# Editing a minibinder against PilZ

The target, type IV pilus assembly PilZ from Nitratidesulfovibrio, has this sequence: MERRRHARIFLKAYGLNQSCRLHMDGRDRIAQLIDISPGGSRMLLADGNAMPAQGVRGTLLRGENFQLAYLKDVAYTVAWVSGSEFGASFDVDLDASVSGLQADLADLAG

The starting minibinder, 83 residues long, has this one: SKEEEELVKKAKEALKRYGEIANGDEPKEMRRQAKKDFRKLVFKYAKKLSKKNRRIFFALANLAEAIEDGDKADVEEFEEYLN

Structure prediction before any mutation:
Amino acid sequence: MERRRHARIFLKAYGLNQSCRLHMDGRDRIAQLIDISPGGSRMLLADGNAMPAQGVRGTLLRGENFQLAYLKDVAYTVAWVSGSEFGASFDVDLDASVSGLQADLADLAG
Amino acid sequence: SKEEEELVKKAKEALKRYGEIANGDEPKEMRRQAKKDFRKLVFKYAKKLSKKNRRIFFALANLAEAIEDGDKADVEEFEEYLN
Repeated sequence: MERRRHARIFLKAYGLNQSCRLHMDGRDRIAQLIDISPGGSRMLLADGNAMPAQGVRGTLLRGENFQLAYLKDVAYTVAWVSGSEFGASFDVDLDASVSGLQADLADLAG
Repeated sequence: SKEEEELVKKAKEALKRYGEIANGDEPKEMRRQAKKDFRKLVFKYAKKLSKKNRRIFFALANLAEAIEDGDKADVEEFEEYLN
């Protein structure tokens, strides 16, 4: 039903390393966090392992090279899968507004 | 500062130029080069700016990514942020 949630923020715009660690399908995996909003994230999986199915639950454990308190241990549900990408819908929105997330990432980049 | 305000104006102008190229019929290589040129401007100066203007520069960089990605809602929201 809902199609528009929040504006998306692209980590590469900030020059930040996009690598993050997930726990999903019983194992830890490395993904590239392509974009993020308070409600979800687009993830790229390039580790050669199987893509998740829609509805699978997982956890964003942390960014490998970026650290924000509200981005640790974030539970998500896979909302869609397309090629090597999937959409993570956060089960609970991040404790940050779009502008706050943007500002925090800008501060990390500087 | 007046120097930083001028850099912000130049960055906004560079982003507008990128947006015109990205939305036009230009070859992919020209669009890629325009984005690369814009990003060089951002990363050359961002760490030397005040916190306020650094956040503006990265917001402009994020808008460039949104334009390339083609998400109109994101473009419109960030355009309002910059005006």

The site includes the target's arginine-rich loop from R5 to F10, the adjoining K12 to G15, the strand residue R42, and a mostly helical stretch from V98 to G110. The binder faces it with helices 2, 3 and 4. All structures and binding effects described here are computed, not measured.

Each round edits the best design so far and is compared with it. Edited residues always belong to the binder.

## Round 1: A73E

A73, in helix 4, has no stable contact with the target. What does glutamate do there?

Prediction: Computed binding holds level, and the edit is not kept. E73 finds no lasting partner either, and new packing by the binder's F78 and Y81 brings no net gain.

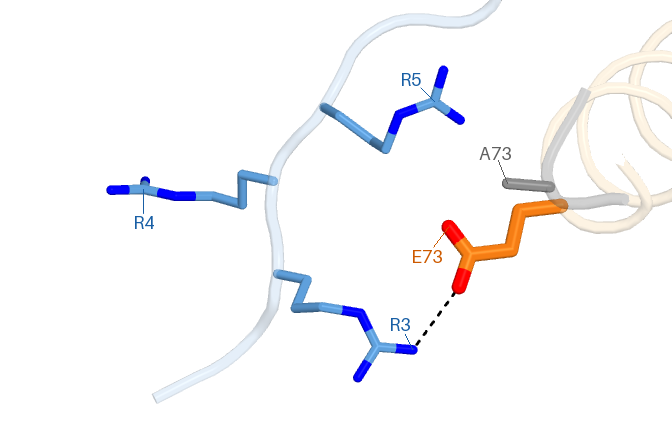
A73E near target R3, R4 and R5, with the old side chain gray, the new one orange and target residues blue. Only one of the repeated predictions is pictured each time, with dashes for its possible hydrogen bonds; only those that persist from model to model count as bonds in the text.

## Round 2: Y81L

Y81, in helix 4, grazes target Q102. How does leucine compare?

Prediction: Computed binding stays about the same, so tyrosine remains. L81 only brushes target V98, apparently trading one marginal contact for another.

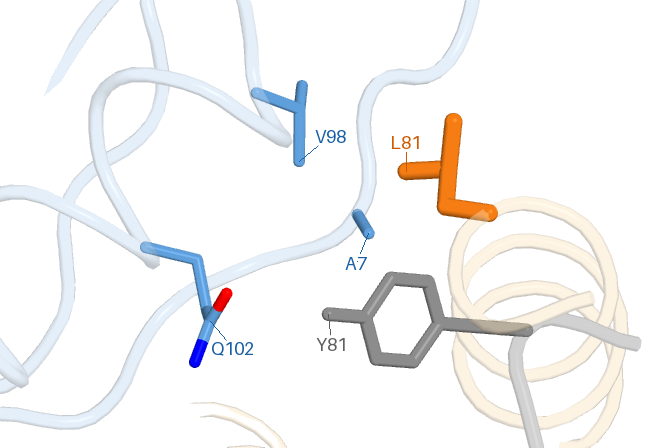
Y81L with target A7, V98 and Q102.

## Round 3: D69G and D74H

D69, in helix 3, lies against target F10 and forms a salt bridge with R42. D74, in helix 4, touches target A7 and R8, hydrogen-bonding to the R8 backbone. What follows from replacing both?

Prediction: Computed binding goes down, and both edits are dropped. H74 preserves the old contacts, while G69 makes none. Removing two negative charges beside arginines may be costly, as may glycine in a helix; the edits cannot be separated.

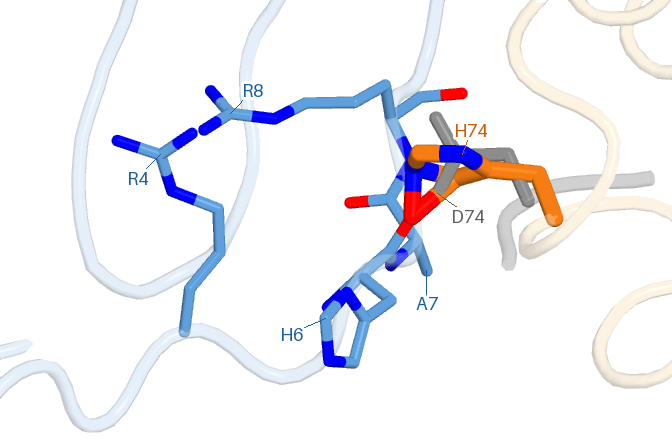
D74H with target H6, A7 and R8.

## Round 4: D69Y

What if tyrosine alone replaces D69, the partner of target F10 and R42?

Prediction: There is little change in computed binding, and D69 stays. Y69 gives up the salt bridge but rests against target F10, I34 and R42, so packing may compensate.

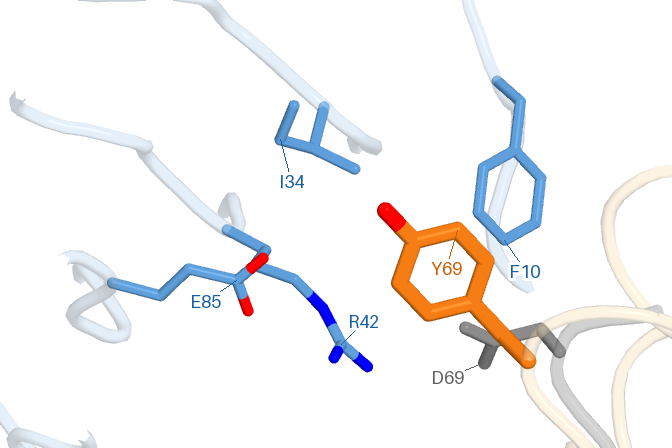
D69Y with target F10, I34 and R42.

## Round 5: N62M

N62, in helix 3, hydrogen-bonds to the backbone of target R8 and F10 and touches I9. How does methionine fare?

Prediction: Computed binding goes down sharply, and the edit is discarded. The variant cannot be placed reliably on the target. Methionine lacks asparagine's amide, whose hydrogen bonds probably hold the target loop in register.

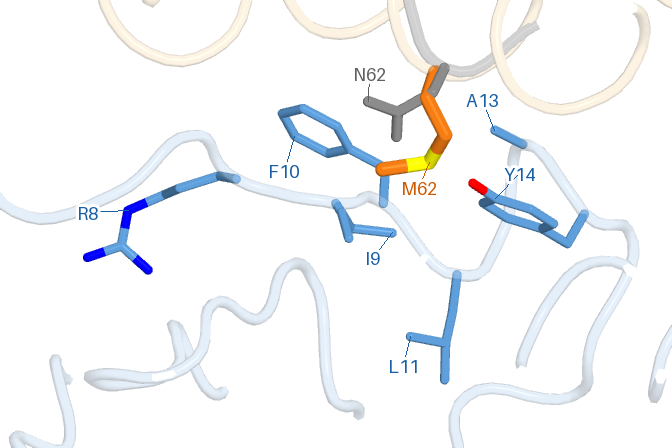
N62M overlaid on the earlier design's pose, with target R8, I9 and F10.

## Round 6: R55Y and F58L

In helix 3, R55 pairs with target D107, touches A103 and A106, and makes a backbone hydrogen bond with Q102. F58 sits against target Y14, A106 and A109. What do tyrosine and leucine do here?

Prediction: Computed binding goes down a long way, so neither is kept. Y55 touches only target Q102 and A103, L58 loses A109, and helix 2 sheds contacts with K12 and Y14. The binder's K51 takes over the D107 salt bridge, but that seems insufficient. Either edit could be responsible.

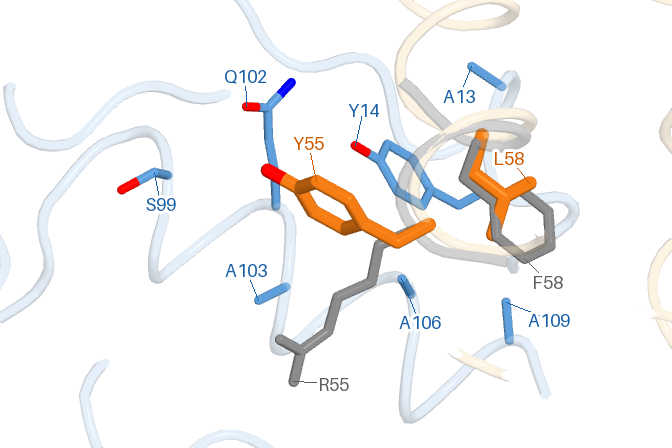
R55Y and F58L with target Y14, Q102, A103, A106 and A109.

## Round 7: R31Q and D69E

R31, in helix 2, makes no persistent target contact, while D69 meets target F10 and R42. What comes of glutamine and a longer acid?

Prediction: Computed binding goes up, and both edits carry forward. Q31 remains out of contact, and E69 keeps the same partners. Elsewhere, the binder's E65 gains a salt bridge with target K12, and its Y81 reaches S99. Longer reach or reduced positive charge could help, but neither edit is tested alone.

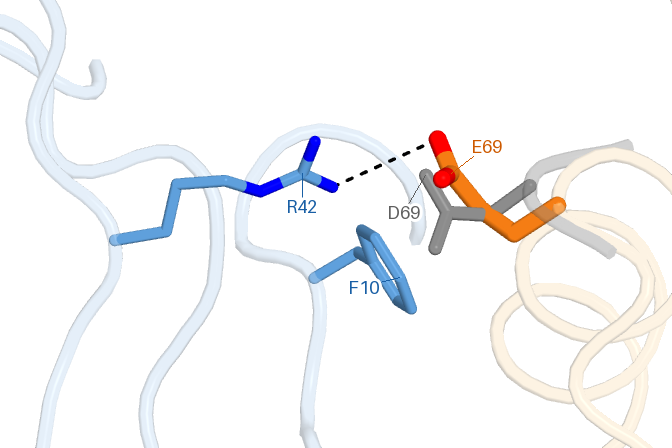
D69E with target F10 and R42.

## Round 8: F43L and D71E

F43, in helix 2, covers target Y14 and G15. D71, in a loop, forms salt bridges with target R5 and R8. What do two conservative swaps do?

Prediction: A large drop in computed binding rules the pair out. L43 loses steady contact, E71 retains only target R8, and the binder's R39 loses its hydrogen bond to the K12 backbone. Side-chain shape and length may matter at either position.

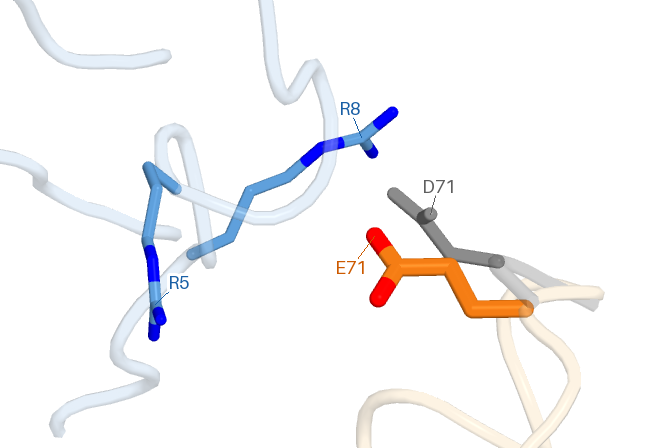
D71E with target R5 and R8.

## Round 9: F43M and A73S

F43 rests on target Y14 and G15, and A73 now skims target R5. How do methionine and serine compare?

Prediction: Computed binding goes down, and the pair is set aside. S73 gains a hydrogen bond to target R5, but M43 merely grazes A13, Y14 and G15. Together with round 8, this suggests that the flat ring fits best, though neither round isolates it.

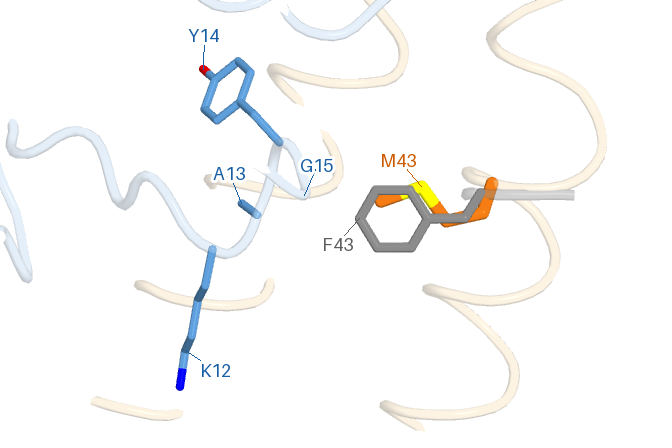
F43M with target A13, Y14 and G15.

## Round 10: K51L and E69I

In helix 3, K51 touches target D107, and E69 meets F10 and R42. What if both become hydrophobic?

Prediction: Computed binding barely moves, and neither edit is adopted. L51 still touches target D107, while I69 only brushes R8 and F10. As in round 4, the R42 salt bridge appears dispensable.

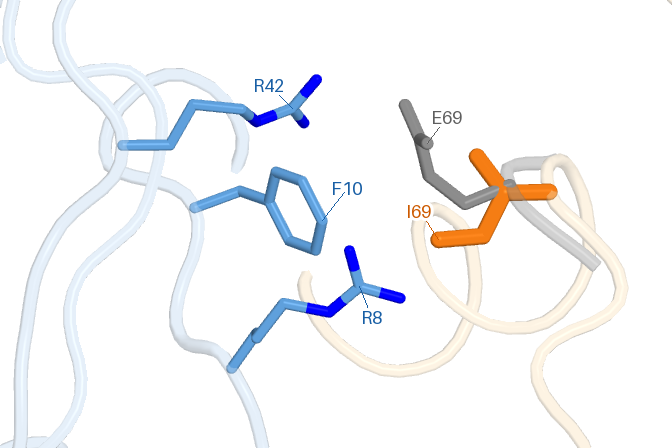
E69I with target R8, F10 and R42.

## Round 11: E65M and E77Y

E65, in helix 3, lies on target F10 and pairs with K12. E77, in helix 4, touches target A7 and hydrogen-bonds to its backbone. What happens when both acids are replaced?

Prediction: Down goes computed binding, and both acids stay. M65 contacts target F10, K12 and A13 without a salt bridge. Y77 contacts target A7, V98 and Q102, hydrogen-bonding to the last. The added packing may not repay the lost polar interactions.

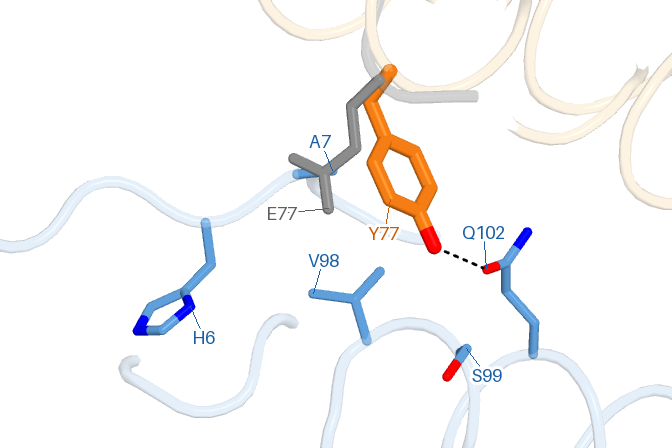
E77Y with target A7, V98 and Q102.

## Round 12: A66L

A66, in helix 3, only just reaches target F10. What does a larger side chain do?

Prediction: Computed binding goes up, and L66 carries forward. Leucine nestles against target R8 and F10, probably filling space that alanine leaves open. The binder's E69 also gains a salt bridge with target R8, although its D74 loses the hydrogen bond to that residue's backbone.

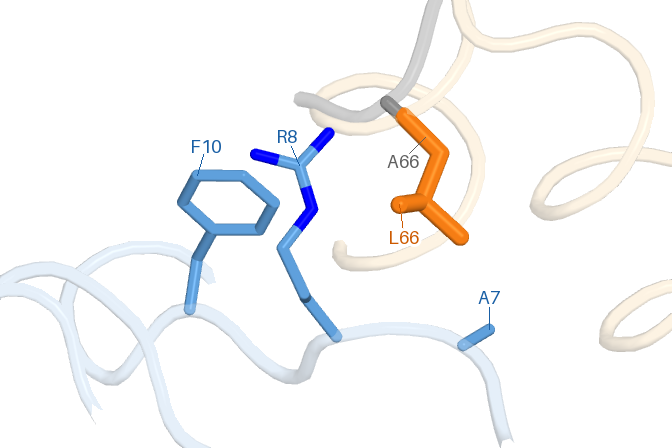
A66L with target A7, R8 and F10.

## Round 13: E77Y

E77 still touches target A7 and bonds to its backbone. How does tyrosine fare by itself?

Prediction: Computed binding is essentially unchanged, so E77 stays. Y77 exchanges the hydrogen bond for packing on target V98, while keeping A7. This points to E65M as the likelier cost in round 11, though the background now includes L66.

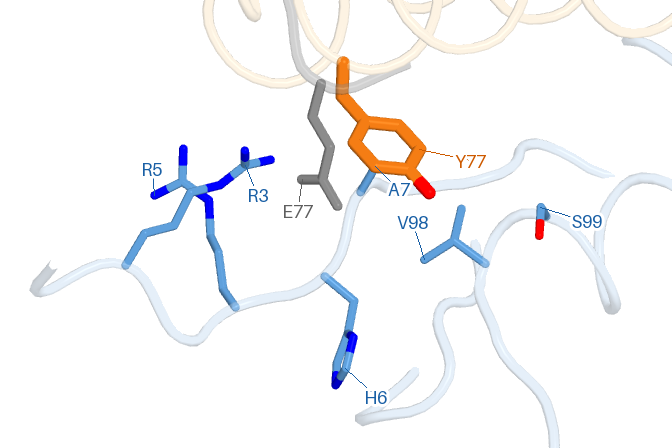
E77Y with target H6, A7 and V98.

## Round 14: K51P

K51 now makes only glancing contact with target D107. What does proline do?

Prediction: Computed binding stays level, and the edit is not taken up. P51 has no steady target contact. Proline often disrupts helices, but this peripheral position seems to tolerate it.

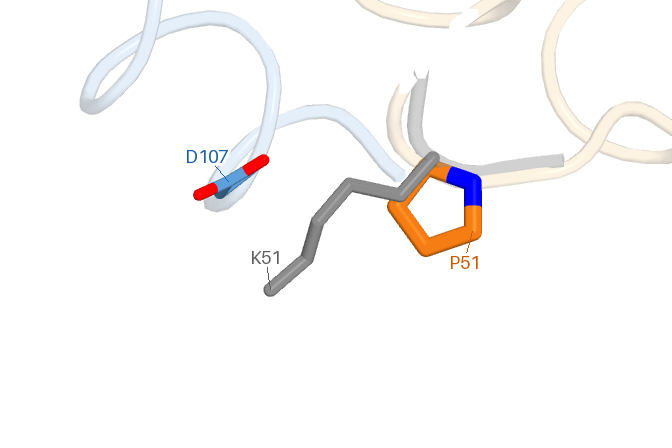
K51P with target D107.

## Round 15: F58L and E77F

F58 contacts target Y14, A106 and A109, while E77 engages A7. What follows from removing one ring and adding another?

Prediction: Computed binding goes down, and neither edit survives. L58 again loses target A109, while F77 touches A7 and V98. Since the similar Y77 is neutral, F58L is the likelier cause, perhaps because leucine underfills the space.

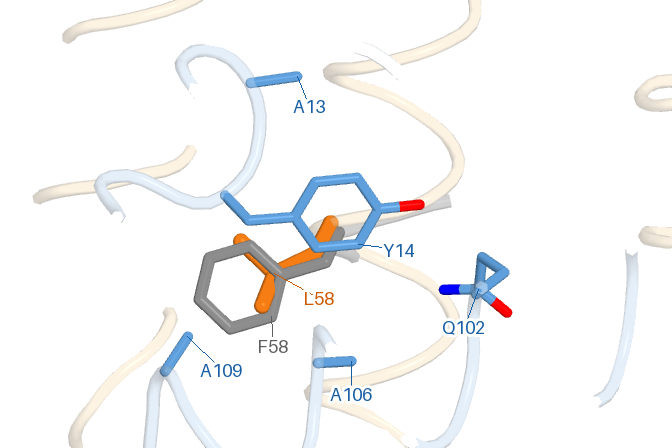
F58L with target Y14, A106 and A109.

## Round 16: R54G

R54, in helix 3, leans on the target's last residue, G110. What happens with glycine?

Prediction: Computed binding goes down steeply, so R54 remains. G54 loses the contact; the binder's R55 and A59 also lose interactions with target Q102, and its N62 with Y14. Such widespread losses suggest that glycine loosens or shifts the helix.

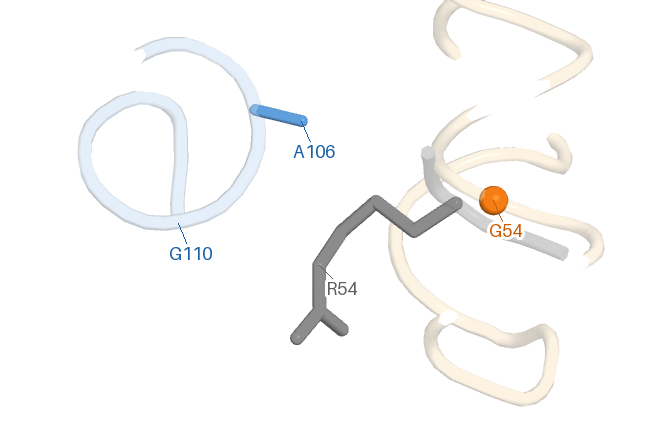
R54G with target A106 and G110.

## Round 17: A59I

A59, in helix 3, sits against target Q102. How does isoleucine compare?

Prediction: The edit sends computed binding far down and is rejected. Despite its size, I59 hardly touches target Q102, and the binder's R55, N62 and F78 lose contacts with target Q102, Y14 and V98, respectively. The branched side chain probably disturbs a close fit.

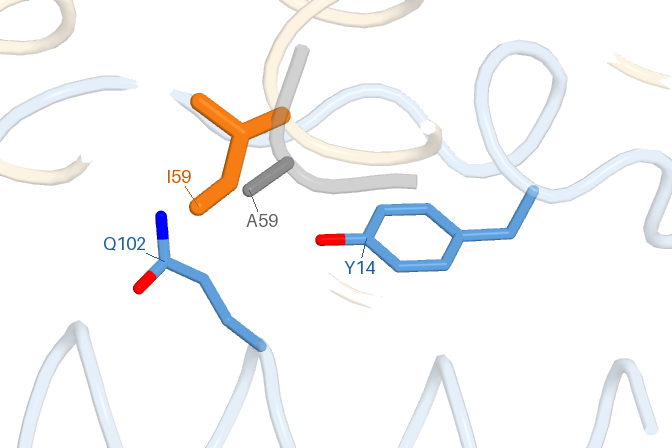
A59I with target Y14 and Q102.

## Round 18: E77D

E77 packs against target A7 and bonds to its backbone. What does a shorter acid do?

Prediction: Computed binding is much the same, and E77 is retained. D77 only skims target R5 and A7, again suggesting that the hydrogen bond contributes little.

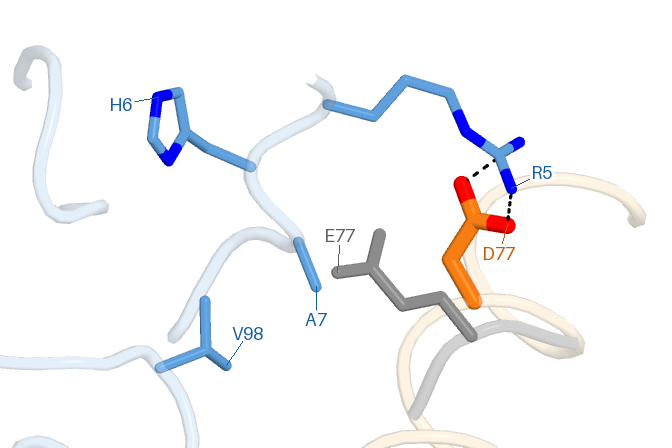
E77D with target R5, H6 and A7.

## Round 19: Y81L

Y81 now rests against target S99. How does leucine compare in this background?

Prediction: Computed binding goes up, and L81 is kept. It packs against both target V98 and S99. The same edit makes no clear difference in round 2, so the intervening edits may have positioned helix 4 to let leucine fit.

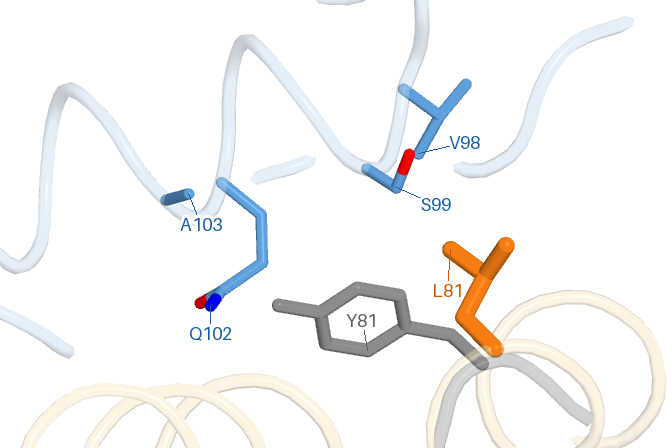
Y81L with target V98, S99 and Q102.

## The final design

The best design overall combines R31Q, A66L, E69 in place of D69, and Y81L. Its computed binding is far above that of the start, and its interface is predicted with confidence.

Its sequence is: SKEEEELVKKAKEALKRYGEIANGDEPKEMQRQAKKDFRKLVFKYAKKLSKKNRRIFFALANLAELIEEGDKADVEEFEELLN

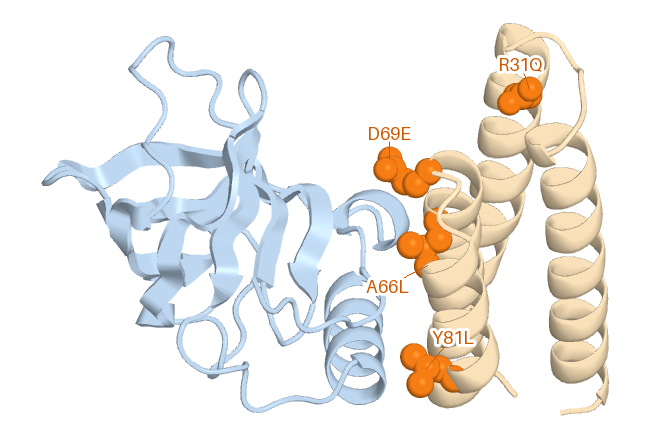
The final complex, with the target pale blue, the binder pale orange and side chains that differ from the start as orange spheres.

## What this target wants

The predictions favor a binder anchored by helix 3, with asparagine at 62 bonding to the backbone of target R8 and F10. Leucine suits position 66, beside those same residues, and position 81, against target V98 and S99 once the other edits are present. Position 59 is best left small, and 54 best kept as arginine.

Evidence from paired edits also favors phenylalanines at binder positions 43 and 58 around target Y14, arginine at 55 facing target D107, and acids at 65, 71 and 74 facing target K12, R5 and R8. Positions 51, 69, 73 and 77 tolerate several substitutions.

The predictions argue against losing the amide at 62, adding branched bulk at 59, placing glycine at 54 and, less certainly, replacing either phenylalanine with an aliphatic side chain.